Interviewer: The target is a ParB-like nuclease family protein from Actinoplanes: MTVRRMPLTEVLAAFRPAFGGVTWKRAIPGILADPDSAQVVELLRAELVLHGGFAEPILVDPGAREILDGMHRIAAAVLTEHDALDLTDTEADLPEKRLVLATLGVAAMSSGAVDRLARALRSFPLAGGWTTCGMLFPGDDQVSGWWRCPPGQDTTLGAELVVRATRAGVPVSLISITGVDEPDEPE

The starting minibinder is: MSLQEILRQAPRMTPGELLDALKEEFKGMEDEEEARAQIEKLLESLGESDKGIRDRKMVLHALFHVAVERRAPRAVRETLARKVRRYV

The predicted pose of the binder on its target:
């Protein structure tokens, strides 16, 4: 057995936040102080209220007493005063997500465009779950990044990236989208 | 610059500087099992770092991006992909 339900208060007592060296009293406000992270937390609160739980368990390291994945979900649960969370210490218990490389052409690459794109494209919901990107990597006329993408959502991801970039004032075109399990062919 | 030195310098680098430094390190990476072992040791060092989670994410994603772009051995790319899939 690898997935178990644990009362929220026990989770907070048993595990340290992923932001090393801080208490939960500091970590959660720290997450909320970042506007992009606060937006993600608000959407997760809505999901929690609507569905009574999250689709995926929180990933923990019991030996290190550390949260490995799920800090925003824990923040949402705390703010909502939710009673318990599903935890696992085993990655095989989590739904598989593809890593998807997307490359976006940026017609008017200006100073600040990459930052605006990073904020707009970092994390958002898709059918089947959230997608997230750790970093955007600029090129001459383009940016690229790796998104964790729910299965079957590559086309939707691409469309959402374009819409959200336009909404942020940095119109882009989708140059390519490629899954990790099938790396690009040699050129 | 070695991968360990790049890890140490990463908090003071822009994403572009980090990518350039990593590209140099991947030029000589040909032996798949040796390269995999080197990457796994680096990832252990990254996980034991007292640096913030954002710095660890930046280094991990930059490593993976360069490994894919430079067509590093499959074992290296798969090891990094597994980590990127979970640390985002």
């Amino acid at each position: 057995m690898t997935v178990r339900r644990m009362p929220l208060t026990e989770v907070l007592a048993a595990f340290r936040p992923a932001f090393g060296g801080v208490t939960w009293k500091r970590a959660i406000p720290g997450i909320l102080a970042d506007p992009d992270s606060a937006q993600v937390v608000e959407l997760l609160r809505a999901e929690l209220v609507l569905h009574g739980g999250f689709a995926e368990p929180i990933l923990v390291d019991p030996g290190a007493r550390e949260i490995l994945d799920g800090m925003h979900r824990i923040a949402a649960a705390v703010l909502t005063e939710h009673d318990a969370l599903d935890l696992t210490d085993t990655e095989a218990d989590l739904p598989e997500k593809r890593l998807v490389l997307a490359t976006l052409g940026v017609a008017a690459m200006s100073s600040g465009a990459v930052d605006r794109l990073a904020r707009a494209l970092r994390s958002f919901p898709l059918a089947g779950g959230w997608t997230t990107c750790g970093m955007l990597f600029p090129g001459d006329d383009q940016v690229s990044g790796w998104w964790r993408c729910p299965p079957g959502q590559d086309t939707t991801l691409g469309a959402e990236l374009v819409v959200r970039a336009t909404r942020a004032g940095v119109p882009v075109s989708l140059i390519s989208i490629t899954g990790v399990d099938e790396p690009d062919e040699p050129e | 610059m070695s991968l360990q030195e790049i890890l140490r310098q990463a908090p003071r680098m822009t994403p572009g500087e980090l990518l350039d430094a990593l590209k140099e390190e991947f030029k000589g990476m040909e032996d798949e099992e040796e390269a995999r072992a080197q990457i796994e040791k680096l990832l252990e060092s990254l996980g034991e770092s007292d640096k913030g989670i954002r710095d660890r994410k930046m280094v991990l994603h930059a490593l993976f991006h360069v490994a894919v772009e430079r067509r590093a051995p499959r074992a290296v790319r798969e090891t990094l992909a597994r980590k990127v899939r979970r640390y985002v």

Designer: Every structure and binding effect here is a computer prediction, not a measurement.

Interviewer: Is the I53F design predicted to be a stronger binder than the start, or a weaker one?

Designer: A much stronger one. In binder helix 4, Ile53 has no stable partner, whereas phenylalanine reaches the target's Phe19, Ile31 and His72, probably filling a largely hydrophobic patch. Binder Arg85 also gains a salt bridge to target Asp69. This becomes the parent sequence.

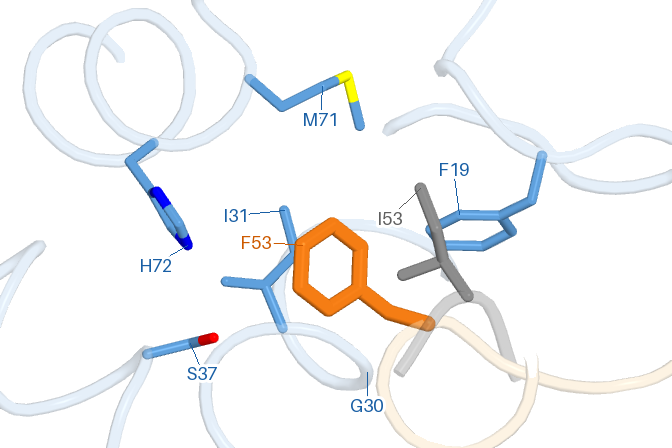
I53F, with the old side chain overlaid in gray, the new in orange, and target residues including Phe19, Ile31 and His72 in blue. Dashes in these pictures mark polar contacts in a single prediction; the text follows the consensus of the predictions, so the two can differ.

Interviewer: For predicted binding, is F64L with H65K an upgrade or a downgrade?

Designer: Neither; a sideways move, so the parent sequence stays. In helix 4, Leu64 keeps the target's Trp146 and Val180 but lets go of Leu99. Lys65 trades contact with target Trp146 and a hydrogen bond to Ser144 for contact with Phe137.

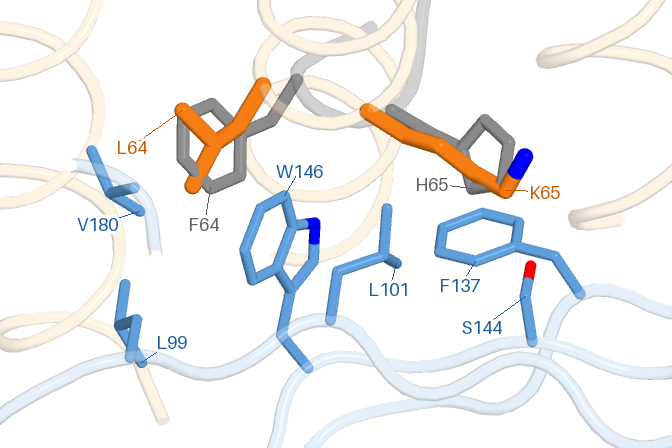
F64L and H65K near target Leu99, Phe137, Ser144, Trp146 and Val180.

Interviewer: Is computed binding lower or higher after A72E?

Designer: Essentially the same. This loop alanine has no lasting target contact, and glutamate only grazes target Asp184. The mutation is not kept.

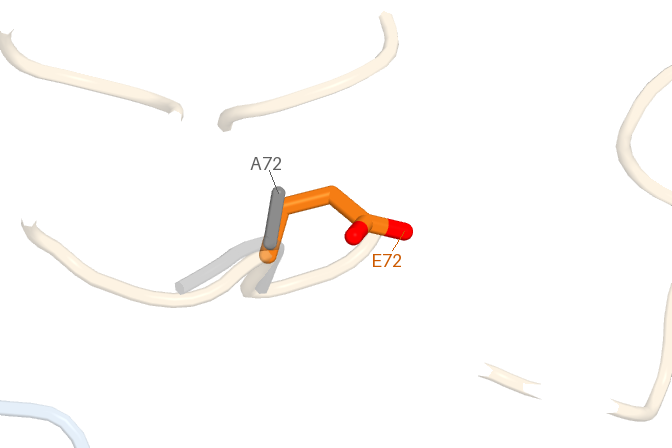
A72E, with no target residue close enough to draw.

Interviewer: Say what P15F does to the modelled interaction.

Designer: It loosens it greatly. Pro15 in binder helix 2 rests against the target's Met135 and Phe137, and phenylalanine keeps only Phe137. Binder Leu19 and Met58 lose their contacts there too, suggesting that the ring crowds a snug site.

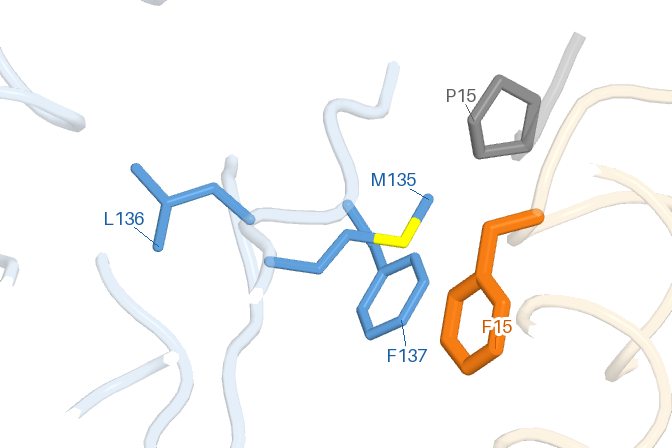
P15F beside target Met135, Leu136 and Phe137.

Interviewer: Does Y87P with V88Q reduce predicted binding?

Designer: Yes, sharply. In the parent sequence, Tyr87 leans on target Phe19, while the terminal Val88 makes only glancing contacts. The new design cannot be placed reliably on the target. Proline may distort the end of helix 5, but either mutation could be responsible.

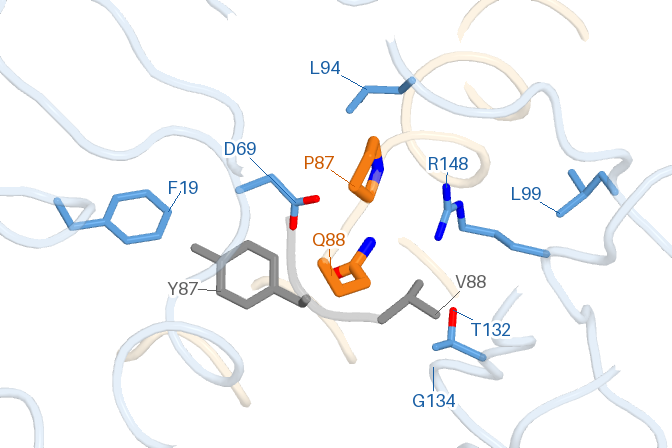
Y87P and V88Q, with target residues including Phe19, Thr132 and Arg148.

Interviewer: Would H61Y with R77N be expected to mature affinity?

Designer: Yes, substantially. His61 in helix 4 meets only target Phe137, while tyrosine also covers Gly134, Met135 and Trp146, with a backbone hydrogen bond to Trp146. In helix 5, Asn77 gives up arginine's salt bridge to target Asp184 and its hydrogen bonds to the target backbone. The broader aromatic contact may outweigh that loss, though neither mutation is tested alone. Both join the parent sequence.

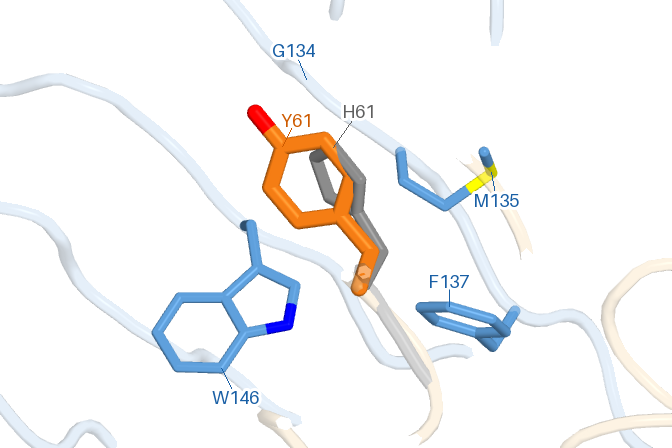
H61Y among target Gly134, Met135, Phe137 and Trp146.

Interviewer: Which better describes the modelled design with R74S and E78Y: stronger than the parent sequence, or weaker?

Designer: Weaker. In helix 5, neither Arg74 nor serine holds the target steadily, and Tyr78 adds target Pro186 to the existing Pro183 contact. Binder His65 loses some packing, but the contacts offer no clear explanation.

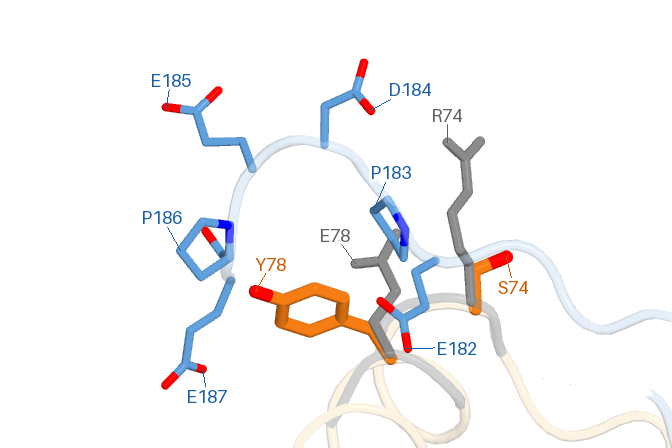
R74S and E78Y beside target Glu182 through Glu187.

Interviewer: Is M58L with N77H a predicted upgrade or downgrade?

Designer: A large downgrade. Leu58 in helix 4 still meets target Met135, and His77 merely brushes target Val180 and Pro183. Binder Tyr61 loses its hydrogen bond to target Trp146, hinting at a shifted fit that cannot be assigned to either mutation.

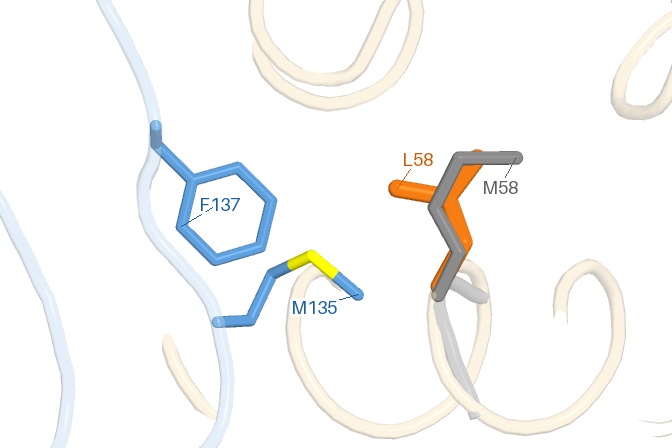
M58L beside target Met135 and Phe137.

Interviewer: Is expected binding lower or higher after A62T?

Designer: Far lower. Both side chains touch target Phe137 from helix 4, but with threonine, binder Pro15 and Leu19 lose that ring. A branched side chain seems too bulky here.

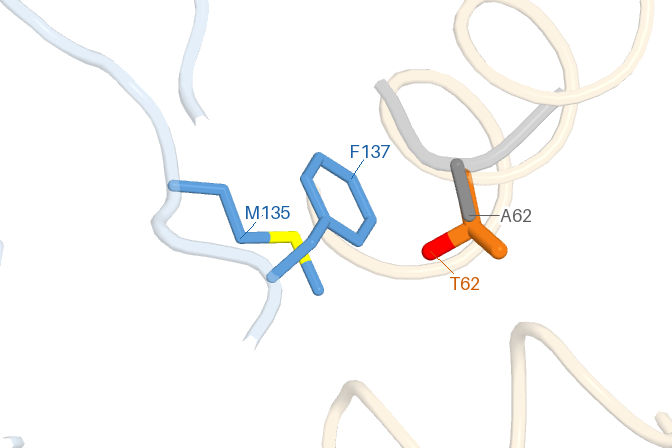
A62T beside target Met135 and Phe137.

Interviewer: What do R85W and R86Y together do to the predicted interaction?

Designer: They loosen it severely. These helix 5 arginines form salt bridges, Arg85 with the target's Asp69 and Glu91, and Arg86 with its Glu66. Tryptophan finds new contacts, including target Lys97 and Leu99, while tyrosine only skims target Leu68. The added packing apparently cannot replace charge pairing.

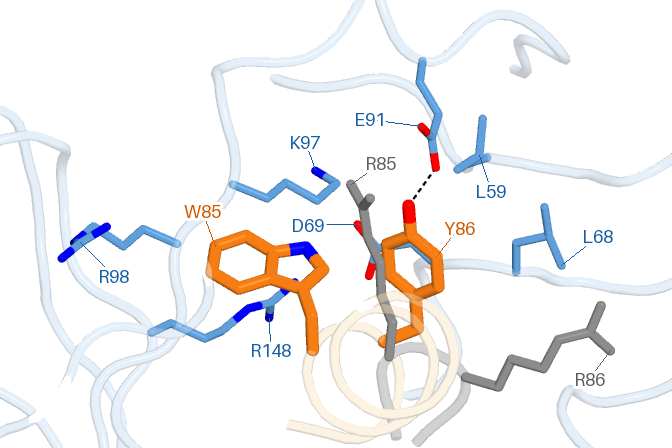
R85W and R86Y near target Leu68, Asp69, Glu91 and Lys97.

Interviewer: Does R85K reduce computed binding?

Designer: Yes, by a lot. Lysine keeps the charge but loses both salt bridges, turning to the target's Leu99 and Lys97 backbone. Binder Val88 also loses backbone hydrogen bonds to target Gly70 and Met71. Arginine's reach and forked tip probably matter.

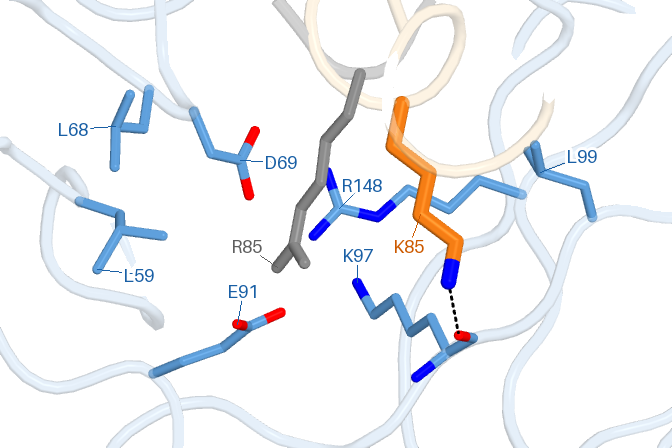
R85K near target Asp69, Glu91, Lys97 and Leu99.

Interviewer: Would R56L count as affinity-maturing in the predictions?

Designer: No, it erodes predicted affinity heavily. Arg56 in helix 4 lies against target Phe19. With leucine, the binder sits differently and this residue hardly reaches target Met135. Arginine lying along the aromatic ring may help set the orientation.

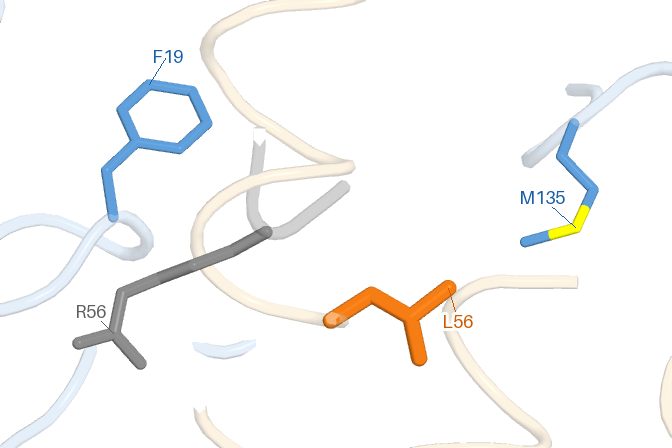
R56L with target Phe19 and Met135.

Interviewer: Is the design with A62R and R86L modelled as stronger or weaker?

Designer: Much weaker, with no dependable bound arrangement. Arginine probably overfills Ala62's space against target Phe137, and leucine cannot make Arg86's salt bridge to target Glu66. Their separate costs are unknown.

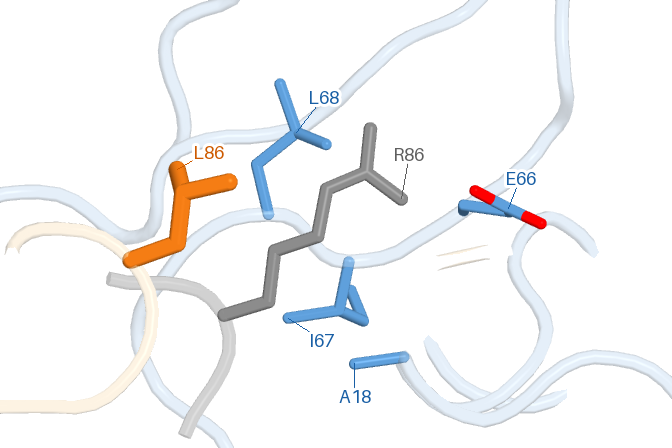
R86L near target Ala18, Glu66, Ile67 and Leu68.

Interviewer: For computed binding, is F64K an upgrade or a downgrade?

Designer: A steep downgrade. Binder Phe64 sits among the target's Leu99, Trp146 and Val180, and with lysine no trustworthy complex emerges. Burying a charge in that hydrophobic patch is probably costly.

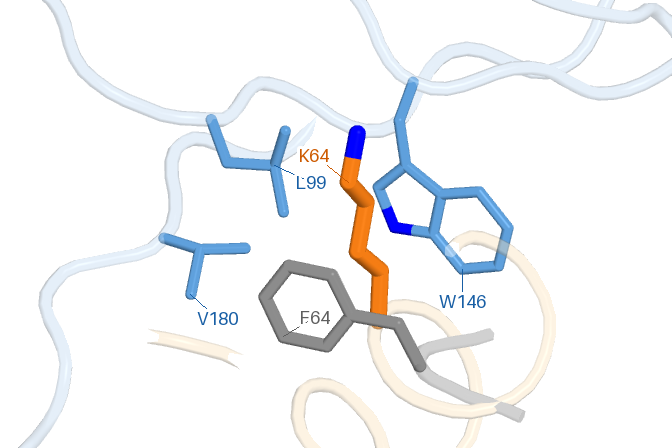
F64K with target Leu99, Trp146 and Val180.

Interviewer: Is predicted binding lower or higher after R54K?

Designer: Lower. Both side chains contact target Asp34 from helix 4. Binder Arg86 slips off target Leu68, but the cause of the decline is unclear.

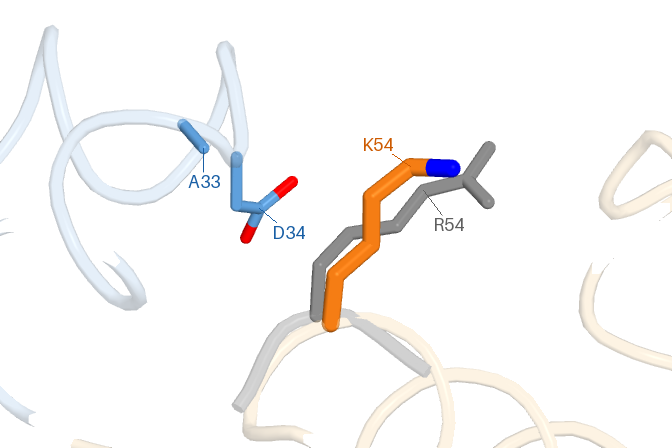
R54K beside target Ala33 and Asp34.

Interviewer: Say what F64L alone does to the modelled interaction.

Designer: It tightens it, and joins the parent sequence. Leucine keeps the target's Trp146 and Val180 and releases Leu99, while binder His65 loses target Phe137 and Ser144. Those losses do not explain a gain; perhaps a smaller hydrophobic residue fits more easily. H65K may have masked the benefit earlier, although that parent sequence was different.

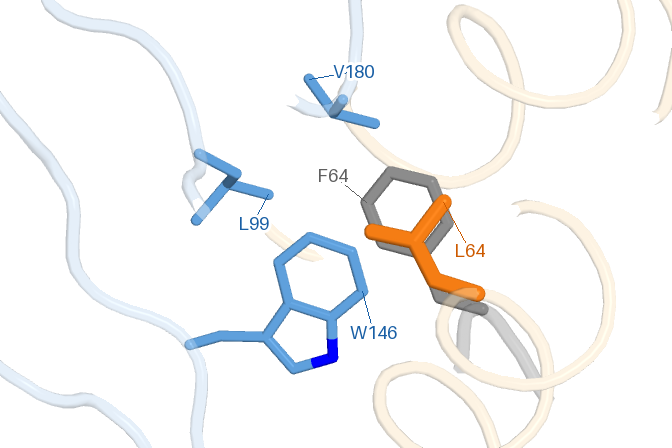
F64L with target Leu99, Trp146 and Val180.

Interviewer: Which design ranks best overall?

Designer: The one carrying I53F, H61Y, F64L and R77N, predicted to bind far better than the start: MSLQEILRQAPRMTPGELLDALKEEFKGMEDEEEARAQIEKLLESLGESDKGFRDRKMVLYALLHVAVERRAPRAVNETLARKVRRYV

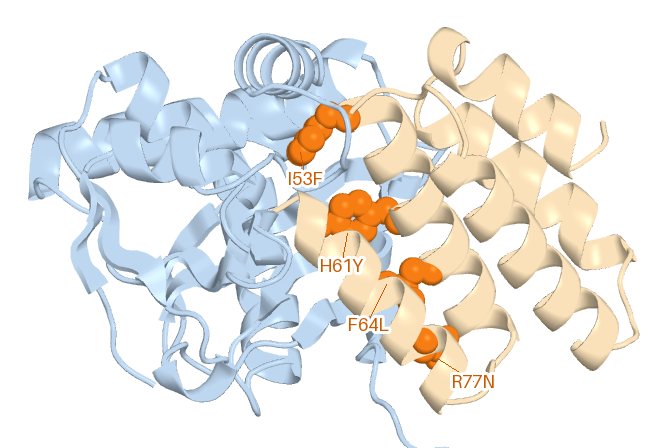
The final complex, with the target pale blue, the binder pale orange and the mutated side chains as orange spheres.

Interviewer: What does this target want from a binder?

Designer: The predictions favor a hydrophobic face on binder helix 4. That means phenylalanine at 53 against target Phe19 and Ile31, and leucine at 64 against target Trp146 and Val180, ahead of phenylalanine and far ahead of lysine. Tyrosine at 61, favored together with Asn77, spans the target's Met135, Phe137 and Trp146. Around that Phe137, compact binder residues fare best: Pro15 and Ala62.

They also favor binder arginines at 85 and 86, facing the target's Asp69, Glu91 and Glu66, although 86 is never changed alone, and at 54 and 56, beside its Asp34 and Phe19. They argue against extra bulk at 15 or 62, a positive charge at 64, and proline with glutamine at the binder's end. Even lysine is predicted to be a poor substitute for arginine at 54 or 85, so matching the charge is not enough.